User: The target is the highly reducing polyketide synthase FUM1 from the Colletotrichum orbiculare species complex, possibly just one domain of it.
Target: MSNEELSRAVRELSSNIVSLQSDETTSFLATHIGKTLCEFQLRREPGLDLQARLTDIGMDSLVSIEIRAWIRQWLGVDLATLENVGSGNLHKLAVTVQKRMMIAKHNSKT
The binder is an 82-residue minibinder.
Starting binder: SLYFTLDEMKEIYFAMKDISAQAIKRAGISDKRISELSKILYELEKLYYENSNKKGDDEEVDNRPLREIIRKYRIVLREIEQ

Backbone model:
Amino acid sequence: MSNEELSRAVRELSSNIVSLQSDETTSFLATHIGKTLCEFQLRREPGLDLQARLTDIGMDSLVSIEIRAWIRQWLGVDLATLENVGSGNLHKLAVTVQKRMMIAKHNSKT
Amino acid sequence: SLYFTLDEMKEIYFAMKDISAQAIKRAGISDKRISELSKILYELEKLYYENSNKKGDDEEVDNRPLREIIRKYRIVLREIEQ
Repeated sequence: MSNEELSRAVRELSSNIVSLQSDETTSFLATHIGKTLCEFQLRREPGLDLQARLTDIGMDSLVSIEIRAWIRQWLGVDLATLENVGSGNLHKLAVTVQKRMMIAKHNSKT
Repeated sequence: SLYFTLDEMKEIYFAMKDISAQAIKRAGISDKRISELSKILYELEKLYYENSNKKGDDEEVDNRPLREIIRKYRIVLREIEQ
């Protein structure tokens, strides 16, 4: 899936609060964030484990800046670098992104 | 393409400095690798300066040179850890 296709999917999800809250959306976000982290590190992504610790996937201070920019640009949410590193694993990071999308939707109704 | 702000370029520079210092401490020092890391940090500093003269802190920078610098950096780090 290209980043453009991903961005369209996210905009569609953001228009529907029930879809945005779903476990399917959490897994979708976690998978694409994980694939992107591997790409930043020039790594293959065989059998991506959403419960693996971010440090075990290679999260460092440089990768955290890269993923923050990617999440902002393609997922529409800006996480502080400490929020990226502090999430622990891909699933929890995806939950954080998902929660921020729901907050952004609420605040944008004006 | 992935875009960074000028503030993010500064964060990348300091992240590279911190990671480099830790890698050198752990793996030991090679004059060649120290020189390669210094050149990459200099390239990033120069790129930041060039963009800061033309743009505000929130403006996106030309993505391609920065992504090339990051790629070179990762290759050098991987070689140090071998």
Where does it sit?

Advisor: On a mostly helical surface. The target offers greasy residues (F40, L62, I65, A69, W70) ringed by charged ones (D60, E66, R68, R72). The binder's first loop covers F40, A69 and W70, helix 1 runs along L62 and I65, and R74 on helix 3 reaches D60 and E66. Everything here, structures and outcomes alike, is computed by a prediction model; no experiment has tested it.

User: Round one pairs I12Y on helix 1 with I70H on helix 3. What happens?

Advisor: The pair is predicted to bind much more weakly, so the baseline stays. I12 packs on the target's L62 and I65; Y12 still does, and adds E66. H70 gains a hydrogen bond to E66, where I70 made only slight contact. Elsewhere, E11 loses I65 and R74 loses L62. Perhaps the bulkier Y12 disturbs its neighbors, but the mutations aren't separated.

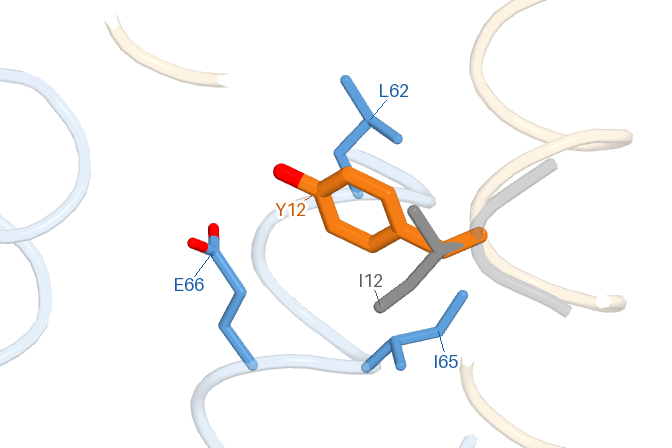
I12Y, with the old side chain in gray, the new one in orange, and the target's L62, I65 and E66 in blue. Throughout, dashed lines are the polar contacts of just the one model drawn; some don't hold up in repeat predictions, and the text doesn't count them.

User: Next come L2F and F4Q in the first loop, with R74M on helix 3.

Advisor: The calculation strongly disfavors this trio, and the baseline is kept. L2 covers the target's F40, A69 and W70, F4 sits on E66 and A69, and R74 forms salt bridges with D60 and E66. The variant isn't placed reliably, so there are no new contacts to read. One plausible factor is that methionine has no charge to offer those acids.

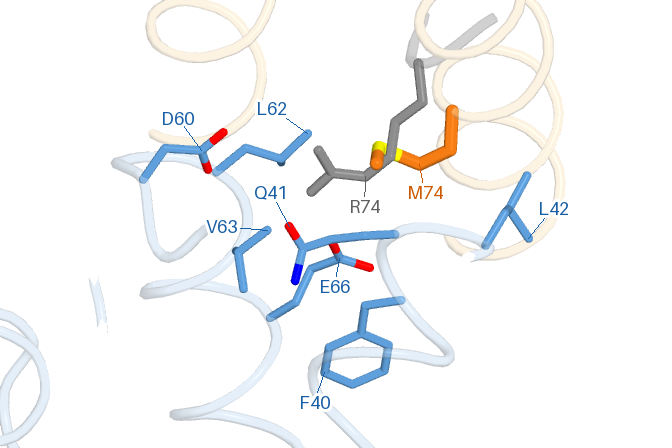
R74M near the target's F40, Q41, L42, D60, L62, V63 and E66.

User: What about two trims to alanine in the loop, S1A and F4A?

Advisor: Affinity is expected to fall sharply, so the baseline holds. A4 loses F4's packing on the target's E66 and A69, and A1 loses the backbone hydrogen bond to Q73. L2, itself unchanged, comes away from F40, A69 and W70. E8 gains a salt bridge with R68 and I70 packs on E66, without rescuing the prediction. Alanine is probably too small to replace F4's ring.

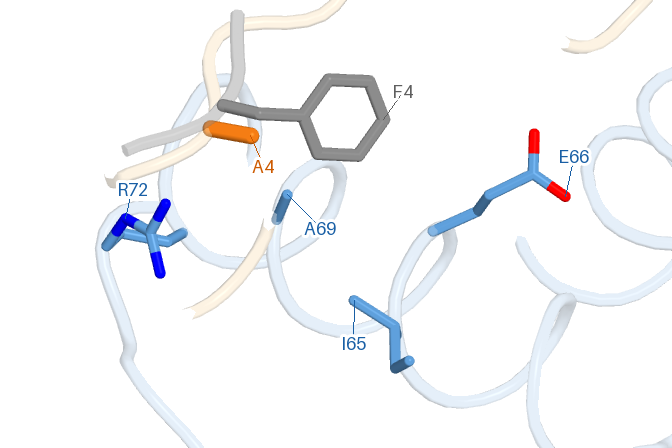
F4A near the target's I65, E66, A69 and R72.

User: Now E8R on helix 1 and R67K on helix 3.

Advisor: Predicted binding is much weaker, and the baseline is unchanged. E8 packs on the target's I65 and pairs with R72, while R67 only grazes F40. The variant has no dependable pose to compare. E8R puts a positive charge where a negative one faced an arginine, which likely hurts.

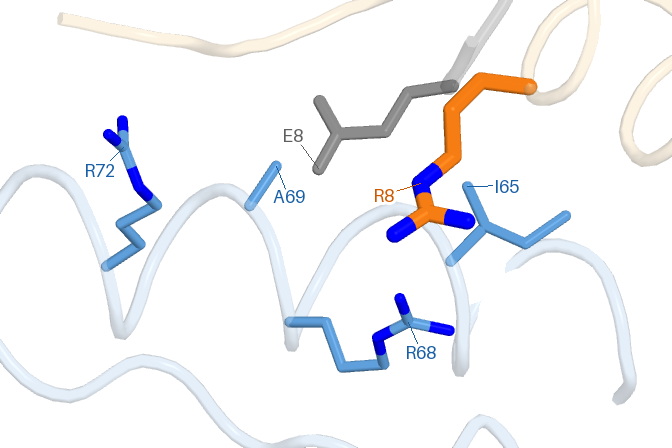
E8R near the target's I65, R68, A69 and R72.

User: E8R returns, this time with L2Y. Does the partner matter?

Advisor: This pair, too, is predicted to bind far more weakly; the baseline remains. Y2 leaves the target's F40, A69 and W70 and only skims R72. R8 lies close to R68, so like charges probably repel. The backbone hydrogen bonds of S1 and Y3 disappear as well. L2Y's own share can't be isolated.

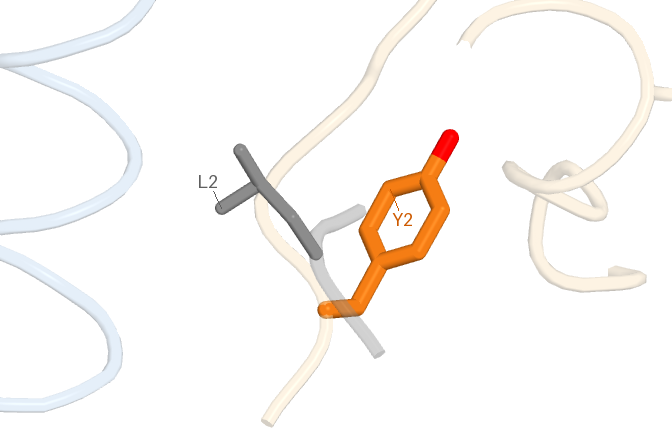
L2Y, with the old binder laid onto the new pose; no target residue is close enough to be drawn.

User: Y3K in the loop and L47V on helix 2?

Advisor: The calculation sees no clear difference, so the baseline isn't replaced. Y3 holds the target's R72 and Q73 through its backbone; K3 keeps only the Q73 bond, while L2 gains packing on E66. Position 47 has no steady contact before or after. A bond made by the backbone may explain why the side chain can change.

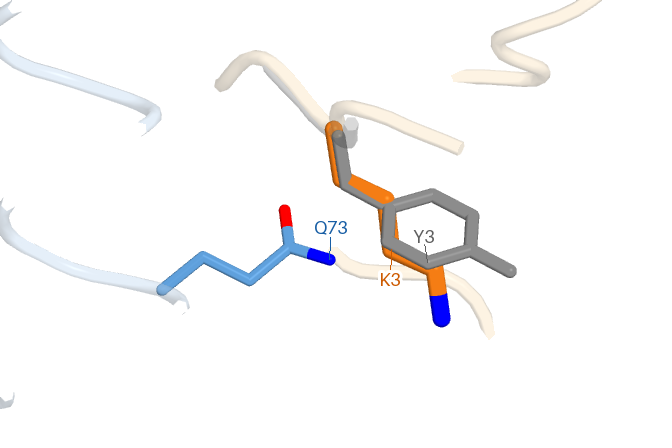
Y3K near the target's Q73.

User: And R74P with R78A, both on helix 3?

Advisor: A large loss of affinity is predicted, and the baseline stands. R74 pairs with the target's D60 and E66, bonds to F40's backbone, and packs on L42 and L62; R78 merely brushes L42. The variant's placement is too uncertain to show what replaces them. Proline has no charge and tends to disrupt helices, a likely problem here.

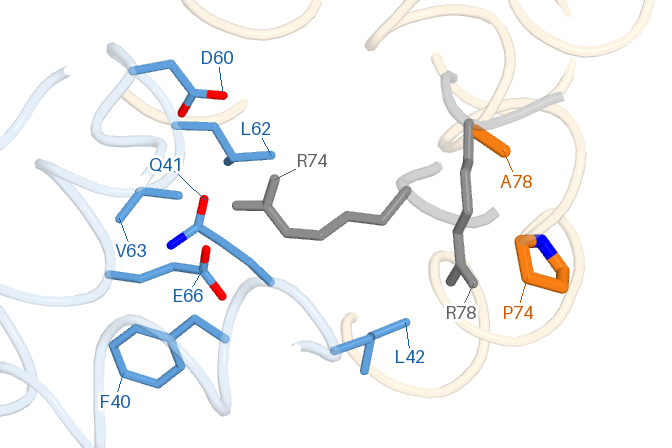
R74P and R78A, with the variant laid onto the earlier design's pose, near the target's F40, Q41, L42, D60, L62, V63 and E66.

User: Next, L2I, E8N and I70V together.

Advisor: They are predicted to bind more weakly, leaving the baseline in place. I2 keeps the target's A69 and W70 but loses F40. N8 swaps E8's salt bridge with R72 for a hydrogen bond and drops I65. V70 touches L62 and E66 as lightly as I70 did, and I19 loses D60. Losing the charge at position 8 may contribute.

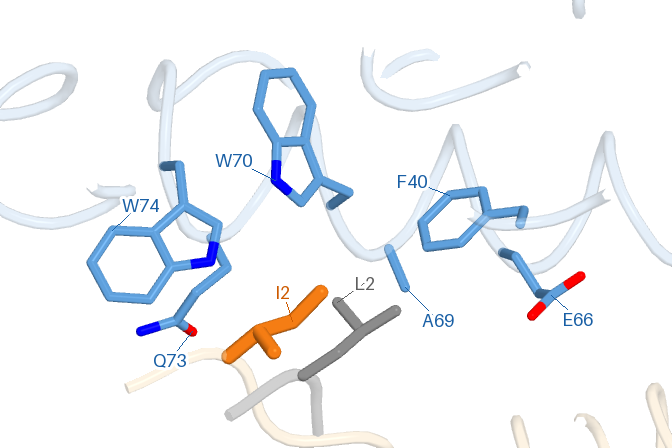
L2I near the target's F40, E66, A69, W70, Q73 and W74.

User: L2I again, now with A15L on helix 1?

Advisor: Affinity is expected to drop, so the baseline doesn't change. I2 keeps all three of L2's partners: the target's F40, A69 and W70. L15 holds S61 but loses L62, I19 loses D60, and R74 loses its salt bridge there. Y3 gains Q73 and I70 gains E66. The larger side chain at 15 may crowd the helix.

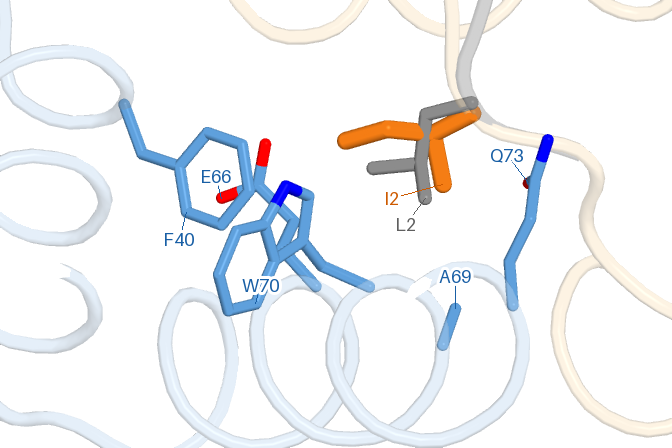
L2I near the target's F40, E66, A69, W70 and Q73.

User: What do I19M on helix 1 and E60L in a loop do?

Advisor: This pair is predicted to bind more tightly and becomes the new baseline. I19 packs only on the target's D60, while M19 covers D60, S61 and L62. A15 gives up L62. Position 60 makes no steady contact either way. Methionine's longer side chain plausibly explains the wider reach, though E60L's share remains unknown.

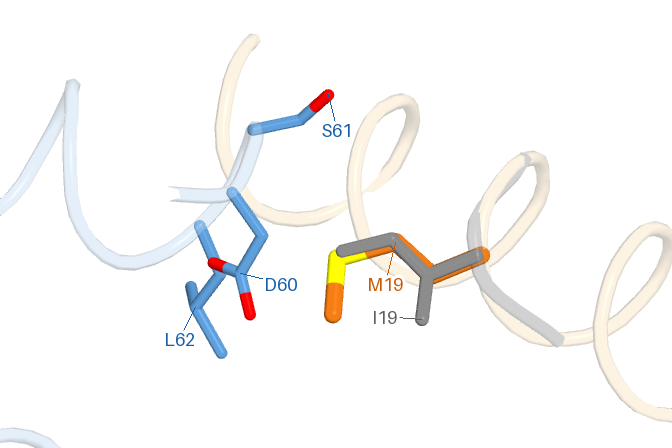
I19M near the target's D60, S61 and L62.

User: On that baseline, try L37M on helix 2 with R67N and I75Q on helix 3.

Advisor: The calculation favors the trio, which is carried forward as the baseline. Q75 packs on the target's L42, which I75 barely met; positions 37 and 67 have no steady contact. L2 adds E66, but E11 loses its salt bridge with R68, R74 loses L62, and R78 loses its bond to Q41's backbone. With gains and losses this mixed, the contacts don't fully explain the improvement.

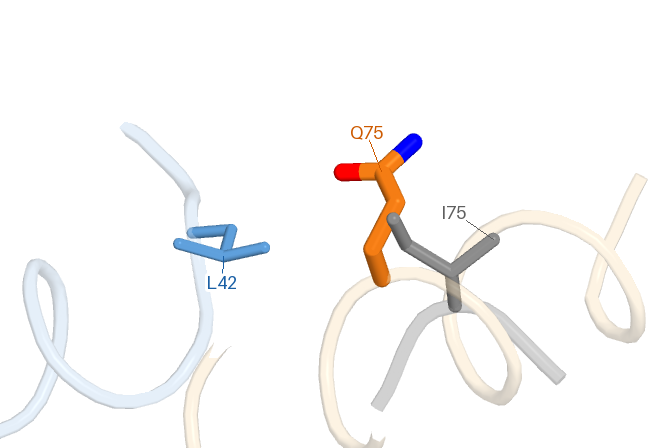
I75Q near the target's L42.

User: Then Y3E, A15L and M19D?

Advisor: Together they are predicted to bind more weakly, so the baseline stays. E3 keeps the backbone bonds to the target's R72 and Q73 and also packs on Q73. L15 trades L62 for I65. D19 loses both D60 and L62, perhaps because two acids repel. Around them, R74 gains F40 and L62, while L2 loses A69, M16 loses L62 and I70 loses E66.

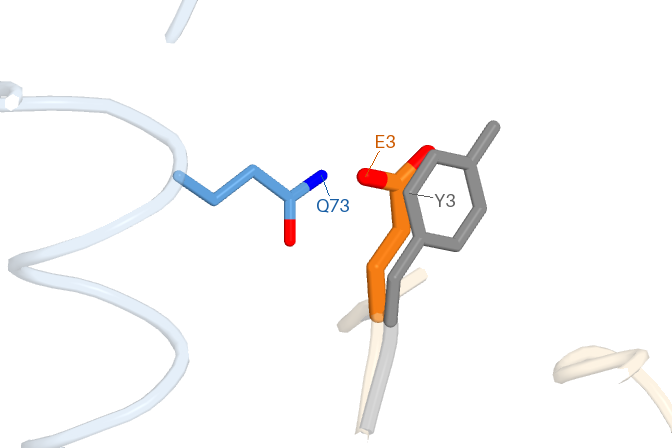
Y3E near the target's Q73.

User: L2V, with V61I and N63D in a loop?

Advisor: Predicted affinity is about level, and the baseline is kept. V2 still covers the target's F40, A69 and W70 but gives up E66. Positions 61 and 63 have no steady contact before or after. I70 loses E66, while E81 gains a salt bridge with R43. Valine is smaller than leucine but still greasy, which probably suffices.

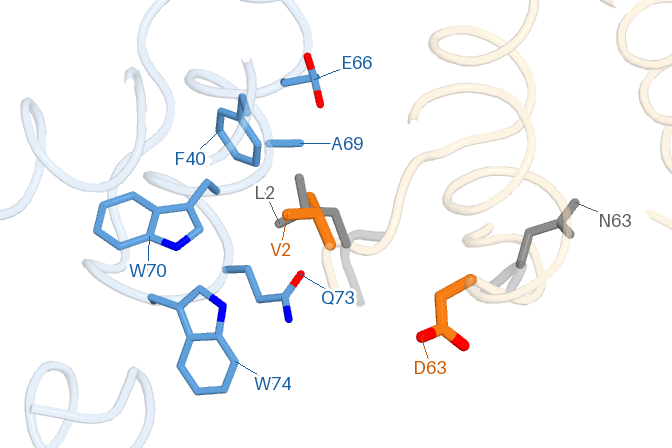
L2V and N63D, with the target's F40, E66, A69, W70, Q73 and W74.

User: How about S1D in the loop and I70A on helix 3?

Advisor: The mutations are expected to reduce affinity, so the baseline holds. D1 keeps S1's backbone bond to the target's Q73. I70 packs on L62 and E66, whereas A70 only grazes E66. The smaller side chain likely leaves that spot poorly filled, though S1D might also contribute.

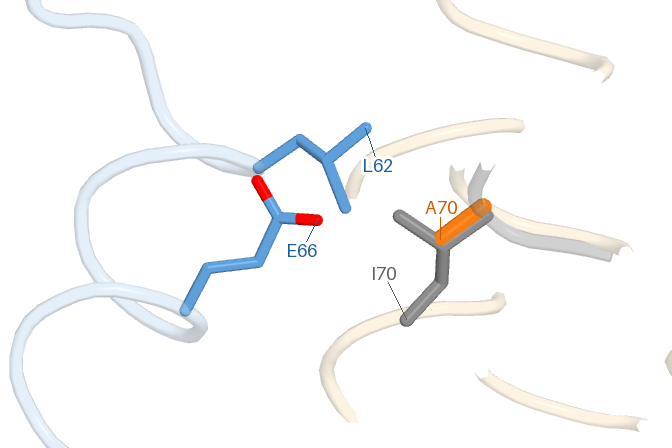
I70A near the target's L62 and E66.

User: L2V and Y3K together, plus T5S, all in the first loop?

Advisor: No meaningful change is predicted; the baseline remains. V2 keeps the target's F40, A69 and W70 without E66. K3 retains the backbone bonds to R72 and Q73 and packs on Q73. Position 5 makes no steady contact. F4 loses I65 and E8 loses R68, while E81 pairs with R43, so small losses and gains may balance.

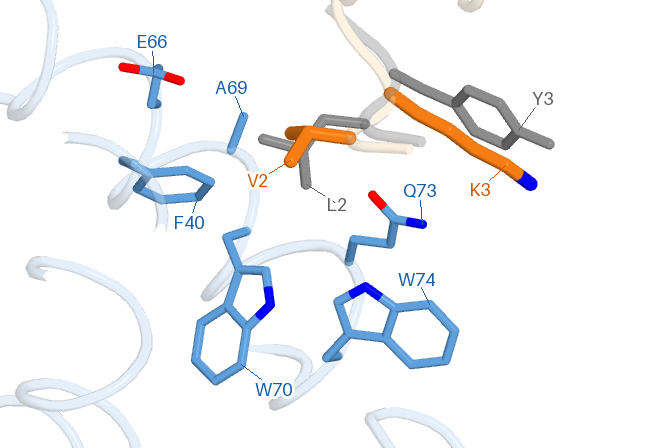
L2V and Y3K near the target's F40, E66, A69, W70, Q73 and W74.

User: The same L2V and Y3K, but with R78N on helix 3?

Advisor: Again the calculation finds them about equal, and the baseline is unchanged. V2 and K3 make the contacts they made in the previous round, and F4 and E8 show the same losses. R78 packs on the target's L42; N78 instead hydrogen-bonds to Q41's backbone. That polar contact may compensate.

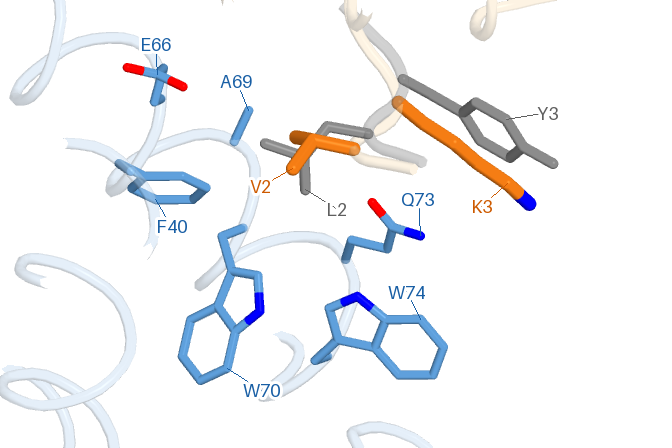
L2V and Y3K, as drawn with R78N present, near the target's F40, E66, A69, W70, Q73 and W74.

User: F4S, E8K and L60V?

Advisor: Much weaker binding is predicted, and the baseline stays. F4 packs on the target's I65, E66 and A69, E8 pairs with R68 and R72, and L60 just touches R72. The variant's pose can't be trusted, so its contacts go unread. K8 would place a positive charge near two arginines, a probable handicap.

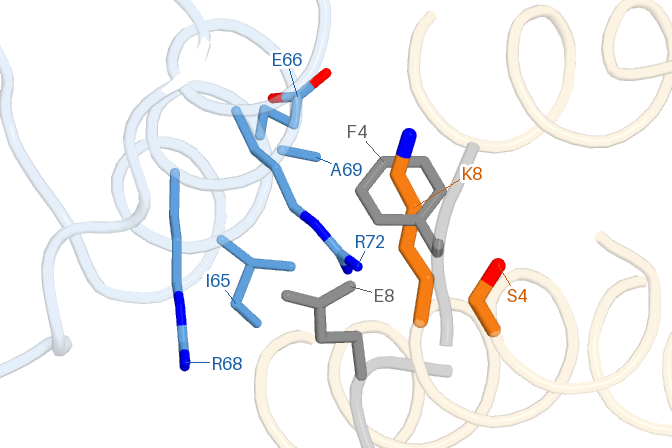
E8K and F4S near the target's I65, E66, R68, A69 and R72.

User: And L2I, M19L and Y73F, in the loop, helix 1 and helix 3?

Advisor: Predicted binding is essentially the same, so the baseline isn't replaced. I2 keeps the target's F40, A69 and W70 but not E66. L19 matches M19 on D60 and L62. F73 only brushes L62, where Y73 packs. All three replacements stay greasy, which may be why little shifts.

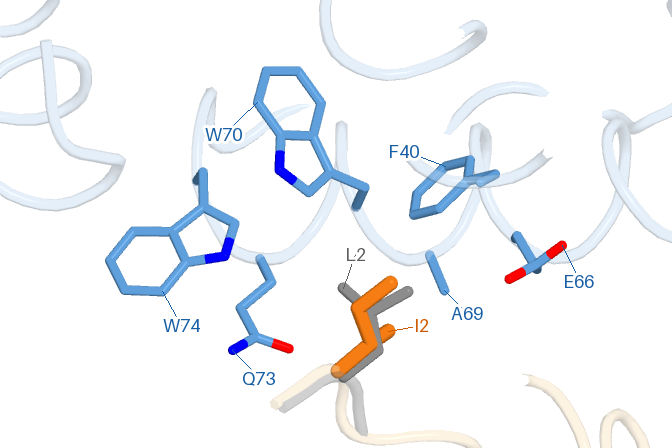
L2I near the target's F40, E66, A69, W70, Q73 and W74.

User: So which design comes out on top?

Advisor: The one carrying I19M, E60L, L37M, R67N and I75Q, predicted to bind far more tightly than the start.
Best design: SLYFTLDEMKEIYFAMKDMSAQAIKRAGISDKRISEMSKILYELEKLYYENSNKKGDDELVDNRPLNEIIRKYRQVLREIEQ

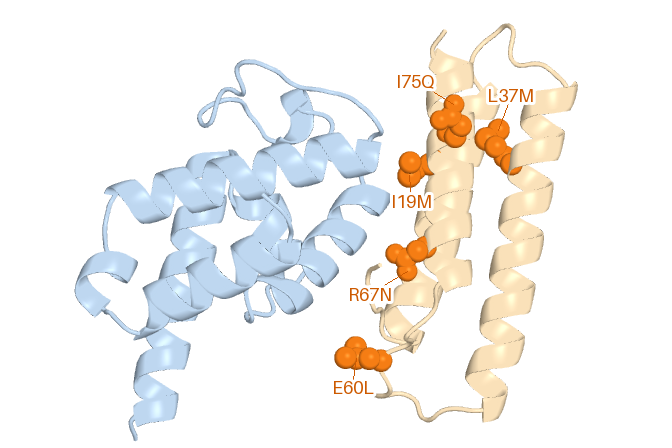
The whole complex, with the target in pale blue, the binder in pale orange, and the side chains that differ from the start as orange spheres.

User: What does this target want from a binder?

Advisor: The predictions favor a greasy loop and helix face flanked by well-placed charges. Position 2 wants a mid-sized greasy side chain: leucine leads, and valine or isoleucine can hold level, while the aromatics appear only in sets that fare badly. Position 4 favors phenylalanine; glutamine, alanine and serine all accompany large losses.

At 8, keep glutamate facing the target's R68 and R72, and avoid positive charge. At 74, keep arginine for D60 and E66. On the greasy face, isoleucine suits 12 and 70, and alanine suits 15, where leucine twice accompanies a loss. Position 19 favors methionine, with leucine a possible stand-in and aspartate best avoided.

Position 3 tolerates lysine, since its key bonds come from the backbone. Glutamine at 75 sits well against L42. Most of these mutations came in groups, so treat each single-position lesson as a lead, not a proof.